Interviewer: What is the target?

Designer: A cupin from Cyanophyceae, the cyanobacteria, possibly just one domain of the protein. The site combines an aromatic and charged helical surface with a neighboring strand and loops.

Interviewer: The target sequence is: MHHNWLVTDDGQYRPFGHPHSLEPGQYYRLYRFLTDVEDILATFHDDISRIEAITPLVRKLLSSSYWLKTTALTPDPEKGWASRDLYQEHEFPLTLQMVTWLPGPEIAPKTYDTWGILALVSGQMRHELGGPSLGVDPPQPEPFTQDLILNPGDVIAFTHHTRHRRITLGETPTVALALYGAPHLRP

The starting design, a 65-residue minibinder, is: MSKDTRKNLDFLKAIKKVLPQEATKEDYEESVGILESLIKKGVSYEDMRKAFKKIVDVLAKKDNQ

How do they meet?

Designer: Binder helices 1 and 3 lie around the target's Tyr31 and reach its acidic Glu38, Asp39, Glu89 and Glu91. All structures and binding effects here come from computation, not experiment.

Interviewer: Each mutant is compared with the parent sequence, the best design so far. Take the binder's Phe11 to Met, Tyr45 to Arg and Leu59 to Asn.

Designer: Phe11 grazes target Tyr87 and Glu89, Tyr45 hydrogen-bonds to Glu89, and Leu59 rests on Tyr31. The mutant is predicted to weaken binding. Met11 still only grazes, and Arg45 forms a salt bridge with Glu89, but Asn59 leaves Tyr31. Losing that nonpolar contact may contribute.

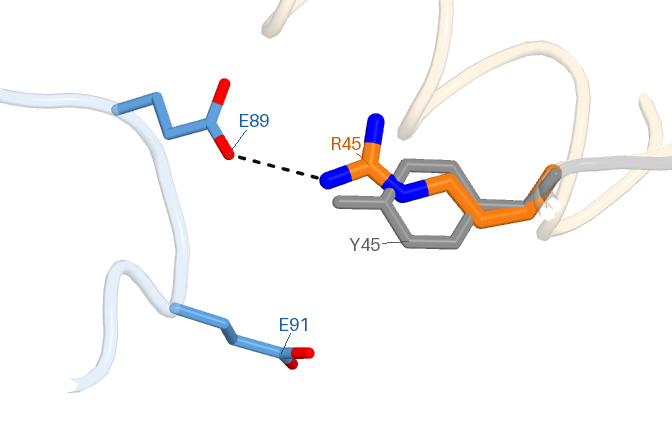
Tyr45 to Arg near target Glu89 and Glu91, with the old side chain gray, the new one orange and target residues blue. These views use one predicted model apiece and draw its polar contacts as dashes; the text goes by what most predictions agree on, which may be fewer bonds.

Interviewer: What about Asp10 to Tyr?

Designer: Asp10 just brushes the target's His90. This mutant is far inferior by the score and has no reliable placement on the target. Perhaps the ring is too bulky beside that loop.

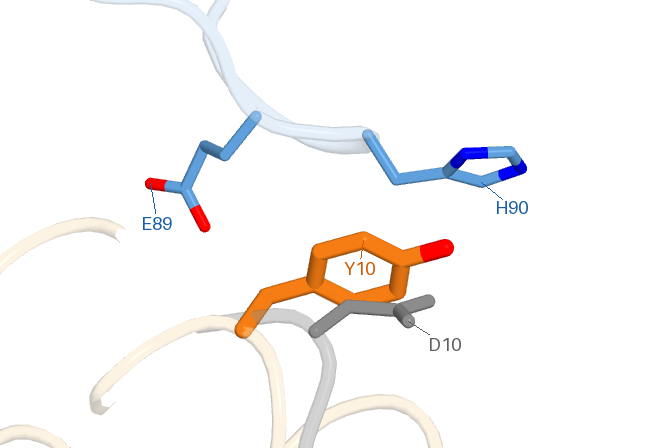
Asp10 to Tyr, overlaid on the parent's pose, near target Glu89 and His90.

Interviewer: And Phe52 to Tyr, Val56 to His and Asp63 to Glu?

Designer: Phe52 and Val56 sit against target Thr35, with Val56 also meeting Tyr31 and Arg32. Asp63 touches Tyr27, pairs with Arg29 and hydrogen-bonds to Tyr31. Together the mutations are predicted to weaken binding greatly, and the pose becomes uncertain. Larger, more polar groups may fit poorly against the target helix.

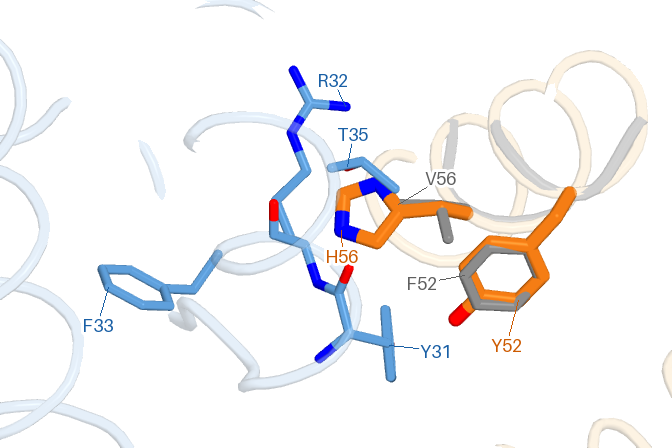
Val56 to His and Phe52 to Tyr, overlaid on the parent's pose, near target Tyr31, Arg32 and Thr35.

Interviewer: What does Arg49 to Asn do?

Designer: Arg49 forms salt bridges with target Glu38 and Glu89. Replacing it is predicted to weaken binding sharply, leaving no dependable pose. Short, neutral asparagine probably cannot link those acids.

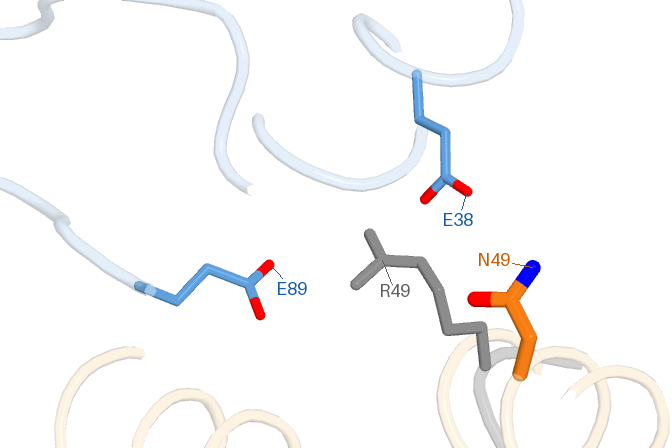
Arg49 to Asn, overlaid on the parent's pose, near target Glu38 and Glu89.

Interviewer: Consider Thr5 to Glu, Lys7 to Gln and Asp63 to Glu.

Designer: Thr5 has no lasting target contact, Lys7 pairs with Glu91, and Asp63 meets Tyr27, Arg29 and Tyr31. The score is essentially unchanged. Glu5 stays unengaged and Gln7 only skims Glu91, while Glu63 keeps the bonds to Arg29 and Tyr31. The Lys7 salt bridge seems dispensable here.

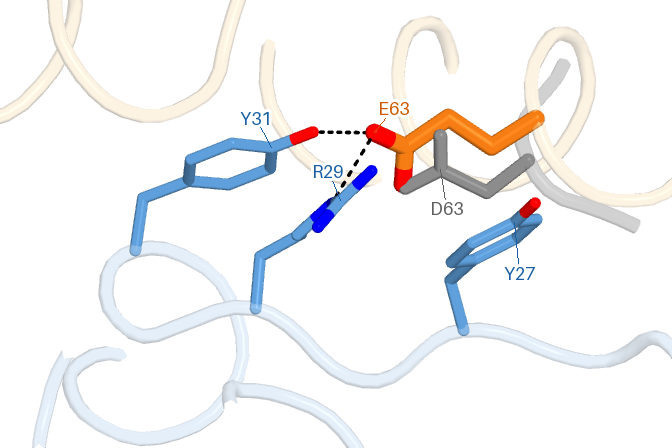
Asp63 to Glu beside target Tyr27, Arg29 and Tyr31.

Interviewer: How about Gln21 to Lys, Ala60 to Asp and Asp63 to Glu?

Designer: Gln21 lies on target Trp67, Ala60 grazes Arg32, and Asp63 has those same partners. This mutant is far superior by the score and becomes the parent sequence. Lys21 stays on Trp67, Asp60 lightly touches Tyr27, Tyr31 and Arg32, and Glu63 keeps Tyr27 and Arg29 but loses the Tyr31 hydrogen bond. Extra negative charge near the arginines may help, though no mutation can be credited alone.

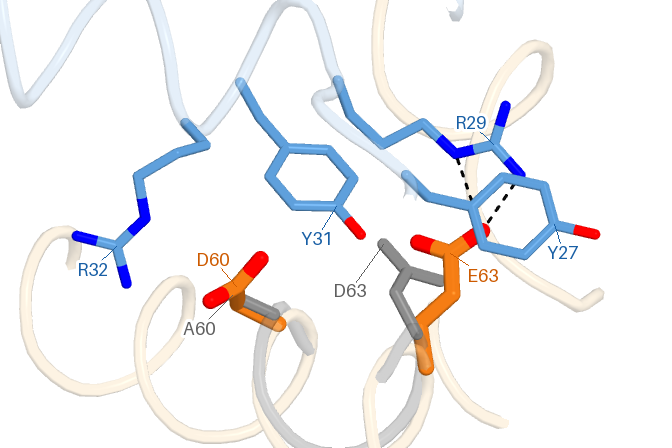
Asp63 to Glu and Ala60 to Asp near target Tyr27, Arg29, Tyr31 and Arg32.

Interviewer: From that parent, what of Lys7 to Asn, Asp10 to Arg and Glu63 to Gln?

Designer: Lys7 pairs with target Glu91, Asp10 now hydrogen-bonds to the His90 backbone close to Glu89, and Glu63 pairs with Arg29. The combination is predicted to weaken binding substantially. Arg10 still hydrogen-bonds to His90 and Gln63 finds Tyr31, but the salt bridges at 7 and 63 vanish, which may be the cost.

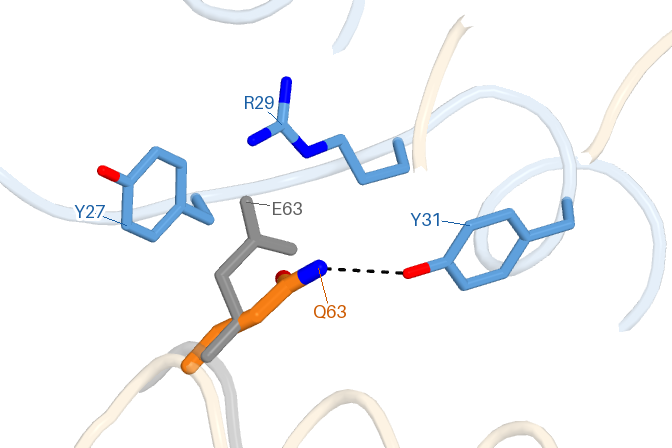
Glu63 to Gln beside target Tyr27, Arg29 and Tyr31.

Interviewer: And Leu19 to Lys?

Designer: Leu19 leans on the target's Tyr31. Predicted binding stays about level. Lys19 merely brushes Trp67, but binder Arg6 gains a salt bridge to Glu91 and the Ile15 backbone bonds to Tyr31, possibly compensating.

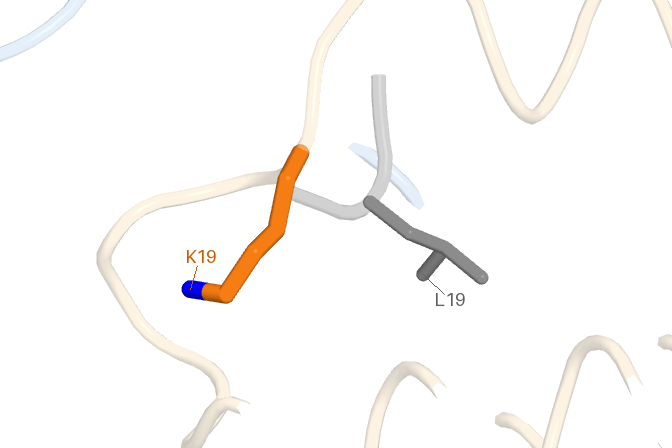
Leu19 to Lys, with the old binder overlaid on the new pose and no target residue near enough to draw.

Interviewer: What happens with Phe11 to Tyr, Ala14 to Phe and Glu22 to Val?

Designer: Phe11 grazes target Tyr87 and Glu89, and Ala14 sits against both. Glu22 hydrogen-bonds to Trp67 and to the backbone of Leu30 and Tyr31. By the score, the mutant is markedly inferior. Tyr11 meets Glu89 and Phe14 hardly does. Val22 touches Arg29 and Tyr31, but its side chain cannot hydrogen-bond, a plausible loss.

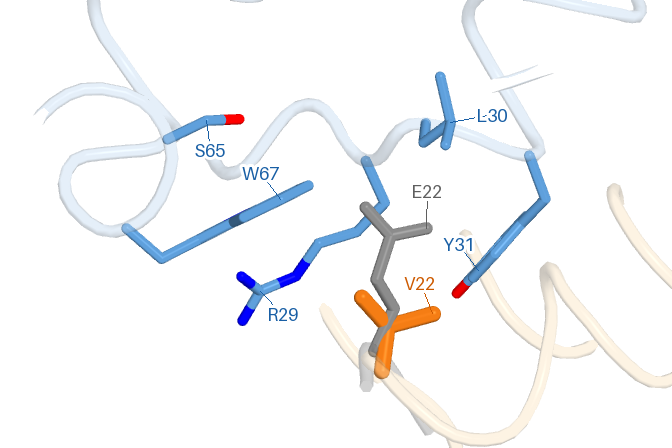
Glu22 to Val near target Arg29, Leu30, Tyr31 and Trp67.

Interviewer: Take Lys7 to Asn, Ala14 to Gln and Val18 to Tyr.

Designer: Lys7 pairs with target Glu91, Ala14 touches Tyr87 and Glu89, and Val18 nestles against Leu30 and Tyr87. These mutations are predicted to weaken binding severely, with no trustworthy pose. Larger side chains at 14 and 18 may crowd the target's strand.

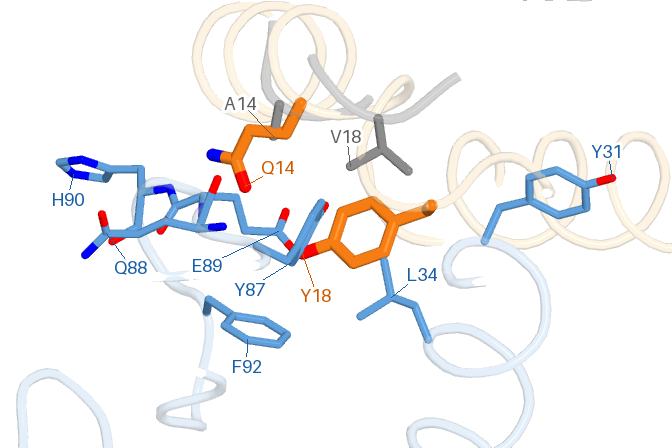
Val18 to Tyr and Ala14 to Gln, overlaid on the parent's pose, near target Tyr31, Leu34, Tyr87 and Glu89.

Interviewer: What about Leu59 to Tyr?

Designer: Leu59 rests on target Tyr31. The mutant comes out far inferior by the score. Tyr59 keeps that contact and Glu63 gains a hydrogen bond to Tyr31, so the contacts don't explain the drop.

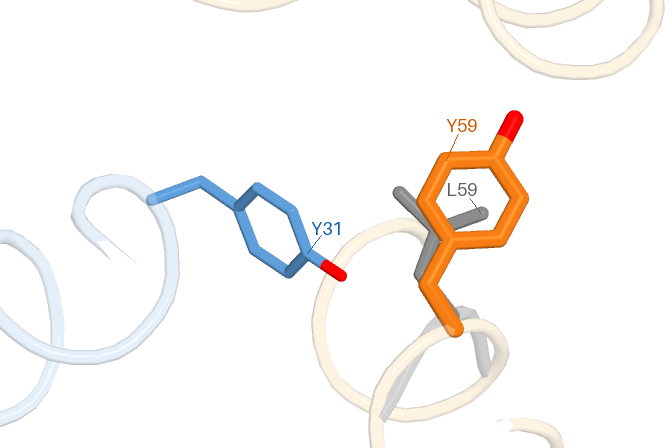
Leu59 to Tyr beside target Tyr31.

Interviewer: And Tyr45 to Lys, Arg49 to Gln and Glu63 to Asp?

Designer: Tyr45 bonds to target Glu89, Arg49 bridges Glu38 and Glu89, and Glu63 meets Tyr27 and Arg29. The set is predicted to weaken binding heavily, and its placement is unresolved. Losing Arg49 is the likeliest cause, given the asparagine result.

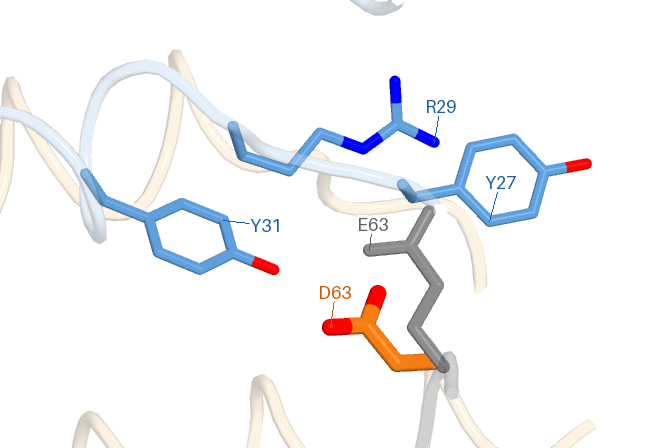
Glu63 to Asp, overlaid on the parent's pose, near target Tyr27, Arg29 and Tyr31.

Interviewer: How does Ala23 to Val fare?

Designer: Ala23, in the loop after helix 1, has no stable target contact. The mutation is predicted to strengthen binding and joins the parent sequence. Val23 reaches Tyr31, probably covering more of its ring. Helix 1 also gains contacts with His90 and Glu91 while losing some with Tyr87.

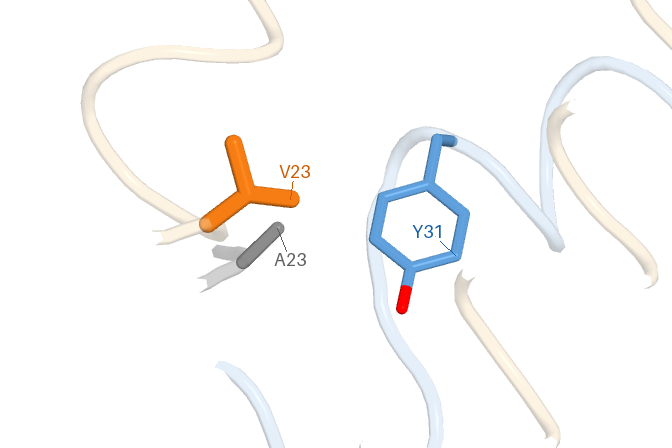
Ala23 to Val beside target Tyr31.

Interviewer: What of Glu36 to Lys, Ser37 to Glu and Lys50 to Gln?

Designer: None of these binder residues steadily touches the target. The score barely moves, so the parent stays. The replacements are equally unengaged, which probably explains the tolerance.

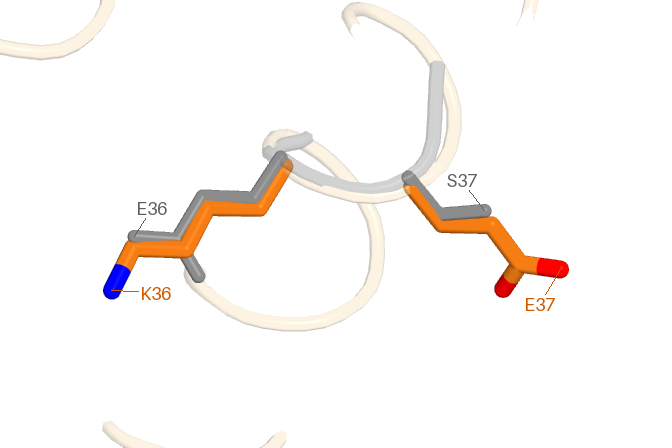
Glu36 to Lys and Ser37 to Glu, with no target residue near enough to draw.

Interviewer: And Asp10 to Glu, Glu22 to Arg and Tyr45 to Lys?

Designer: Asp10 hydrogen-bonds to target His90, Glu22 to Trp67 and the Leu30 and Tyr31 backbone, and Tyr45 to Glu89. This mutant is much inferior by the score. Glu10 only touches His90, Lys45 disengages, and Arg22 sits beside the like-charged Arg29. Lost hydrogen bonds and repulsion probably both contribute.

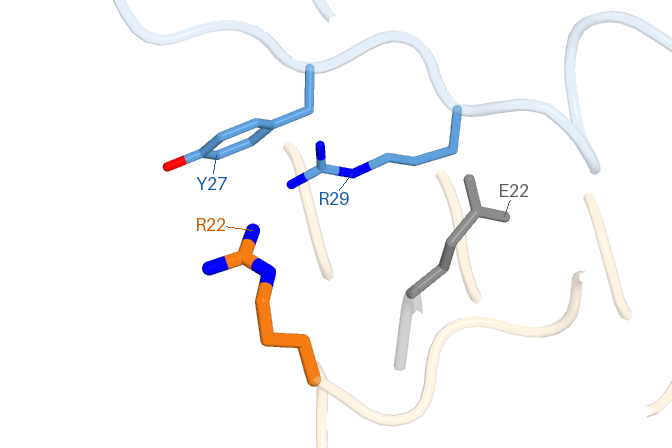
Glu22 to Arg near target Tyr27 and Arg29, with the old binder overlaid on the new pose.

Interviewer: Which design is best overall?

Designer: The one carrying Gln21 to Lys, Ala23 to Val, Ala60 to Asp and Asp63 to Glu. It is far superior to the start by the score, with a confidently modelled interface in which binder Asp57 and Asp60 pair with target Arg32.

Its sequence is: MSKDTRKNLDFLKAIKKVLPKEVTKEDYEESVGILESLIKKGVSYEDMRKAFKKIVDVLDKKENQ

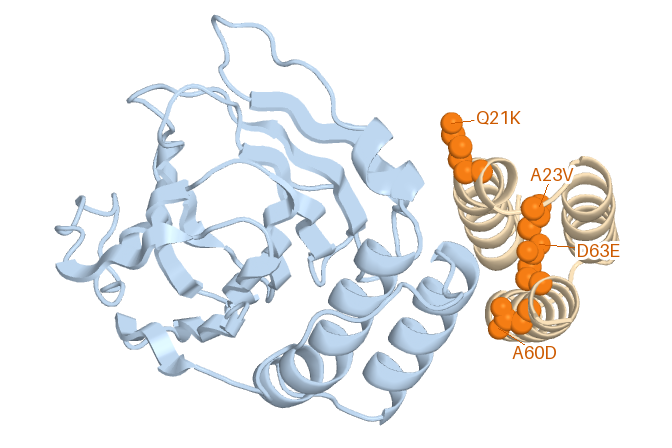
The final complex, target pale blue and binder pale orange, with side chains that differ from the start as orange spheres.

Interviewer: What does this target want from a binder?

Designer: The predictions favor arginine at binder position 49, spanning target Glu38 and Glu89, with Tyr45 and Lys53 also meeting the acidic patch. They favor aliphatic side chains around target Tyr31, namely Val18, Val23, Val56 and Leu59, with Phe52 against Thr35. Acids suit 60 and 63, near the target's arginines, and Glu22 suits the backbone of Leu30 and Tyr31, though those preferences rest on combined mutations.

They disfavor removing Arg49 or placing tyrosine at 10 or 59. Less certainly, avoid bulk at 14, 18 and 56, and positive charge at 22.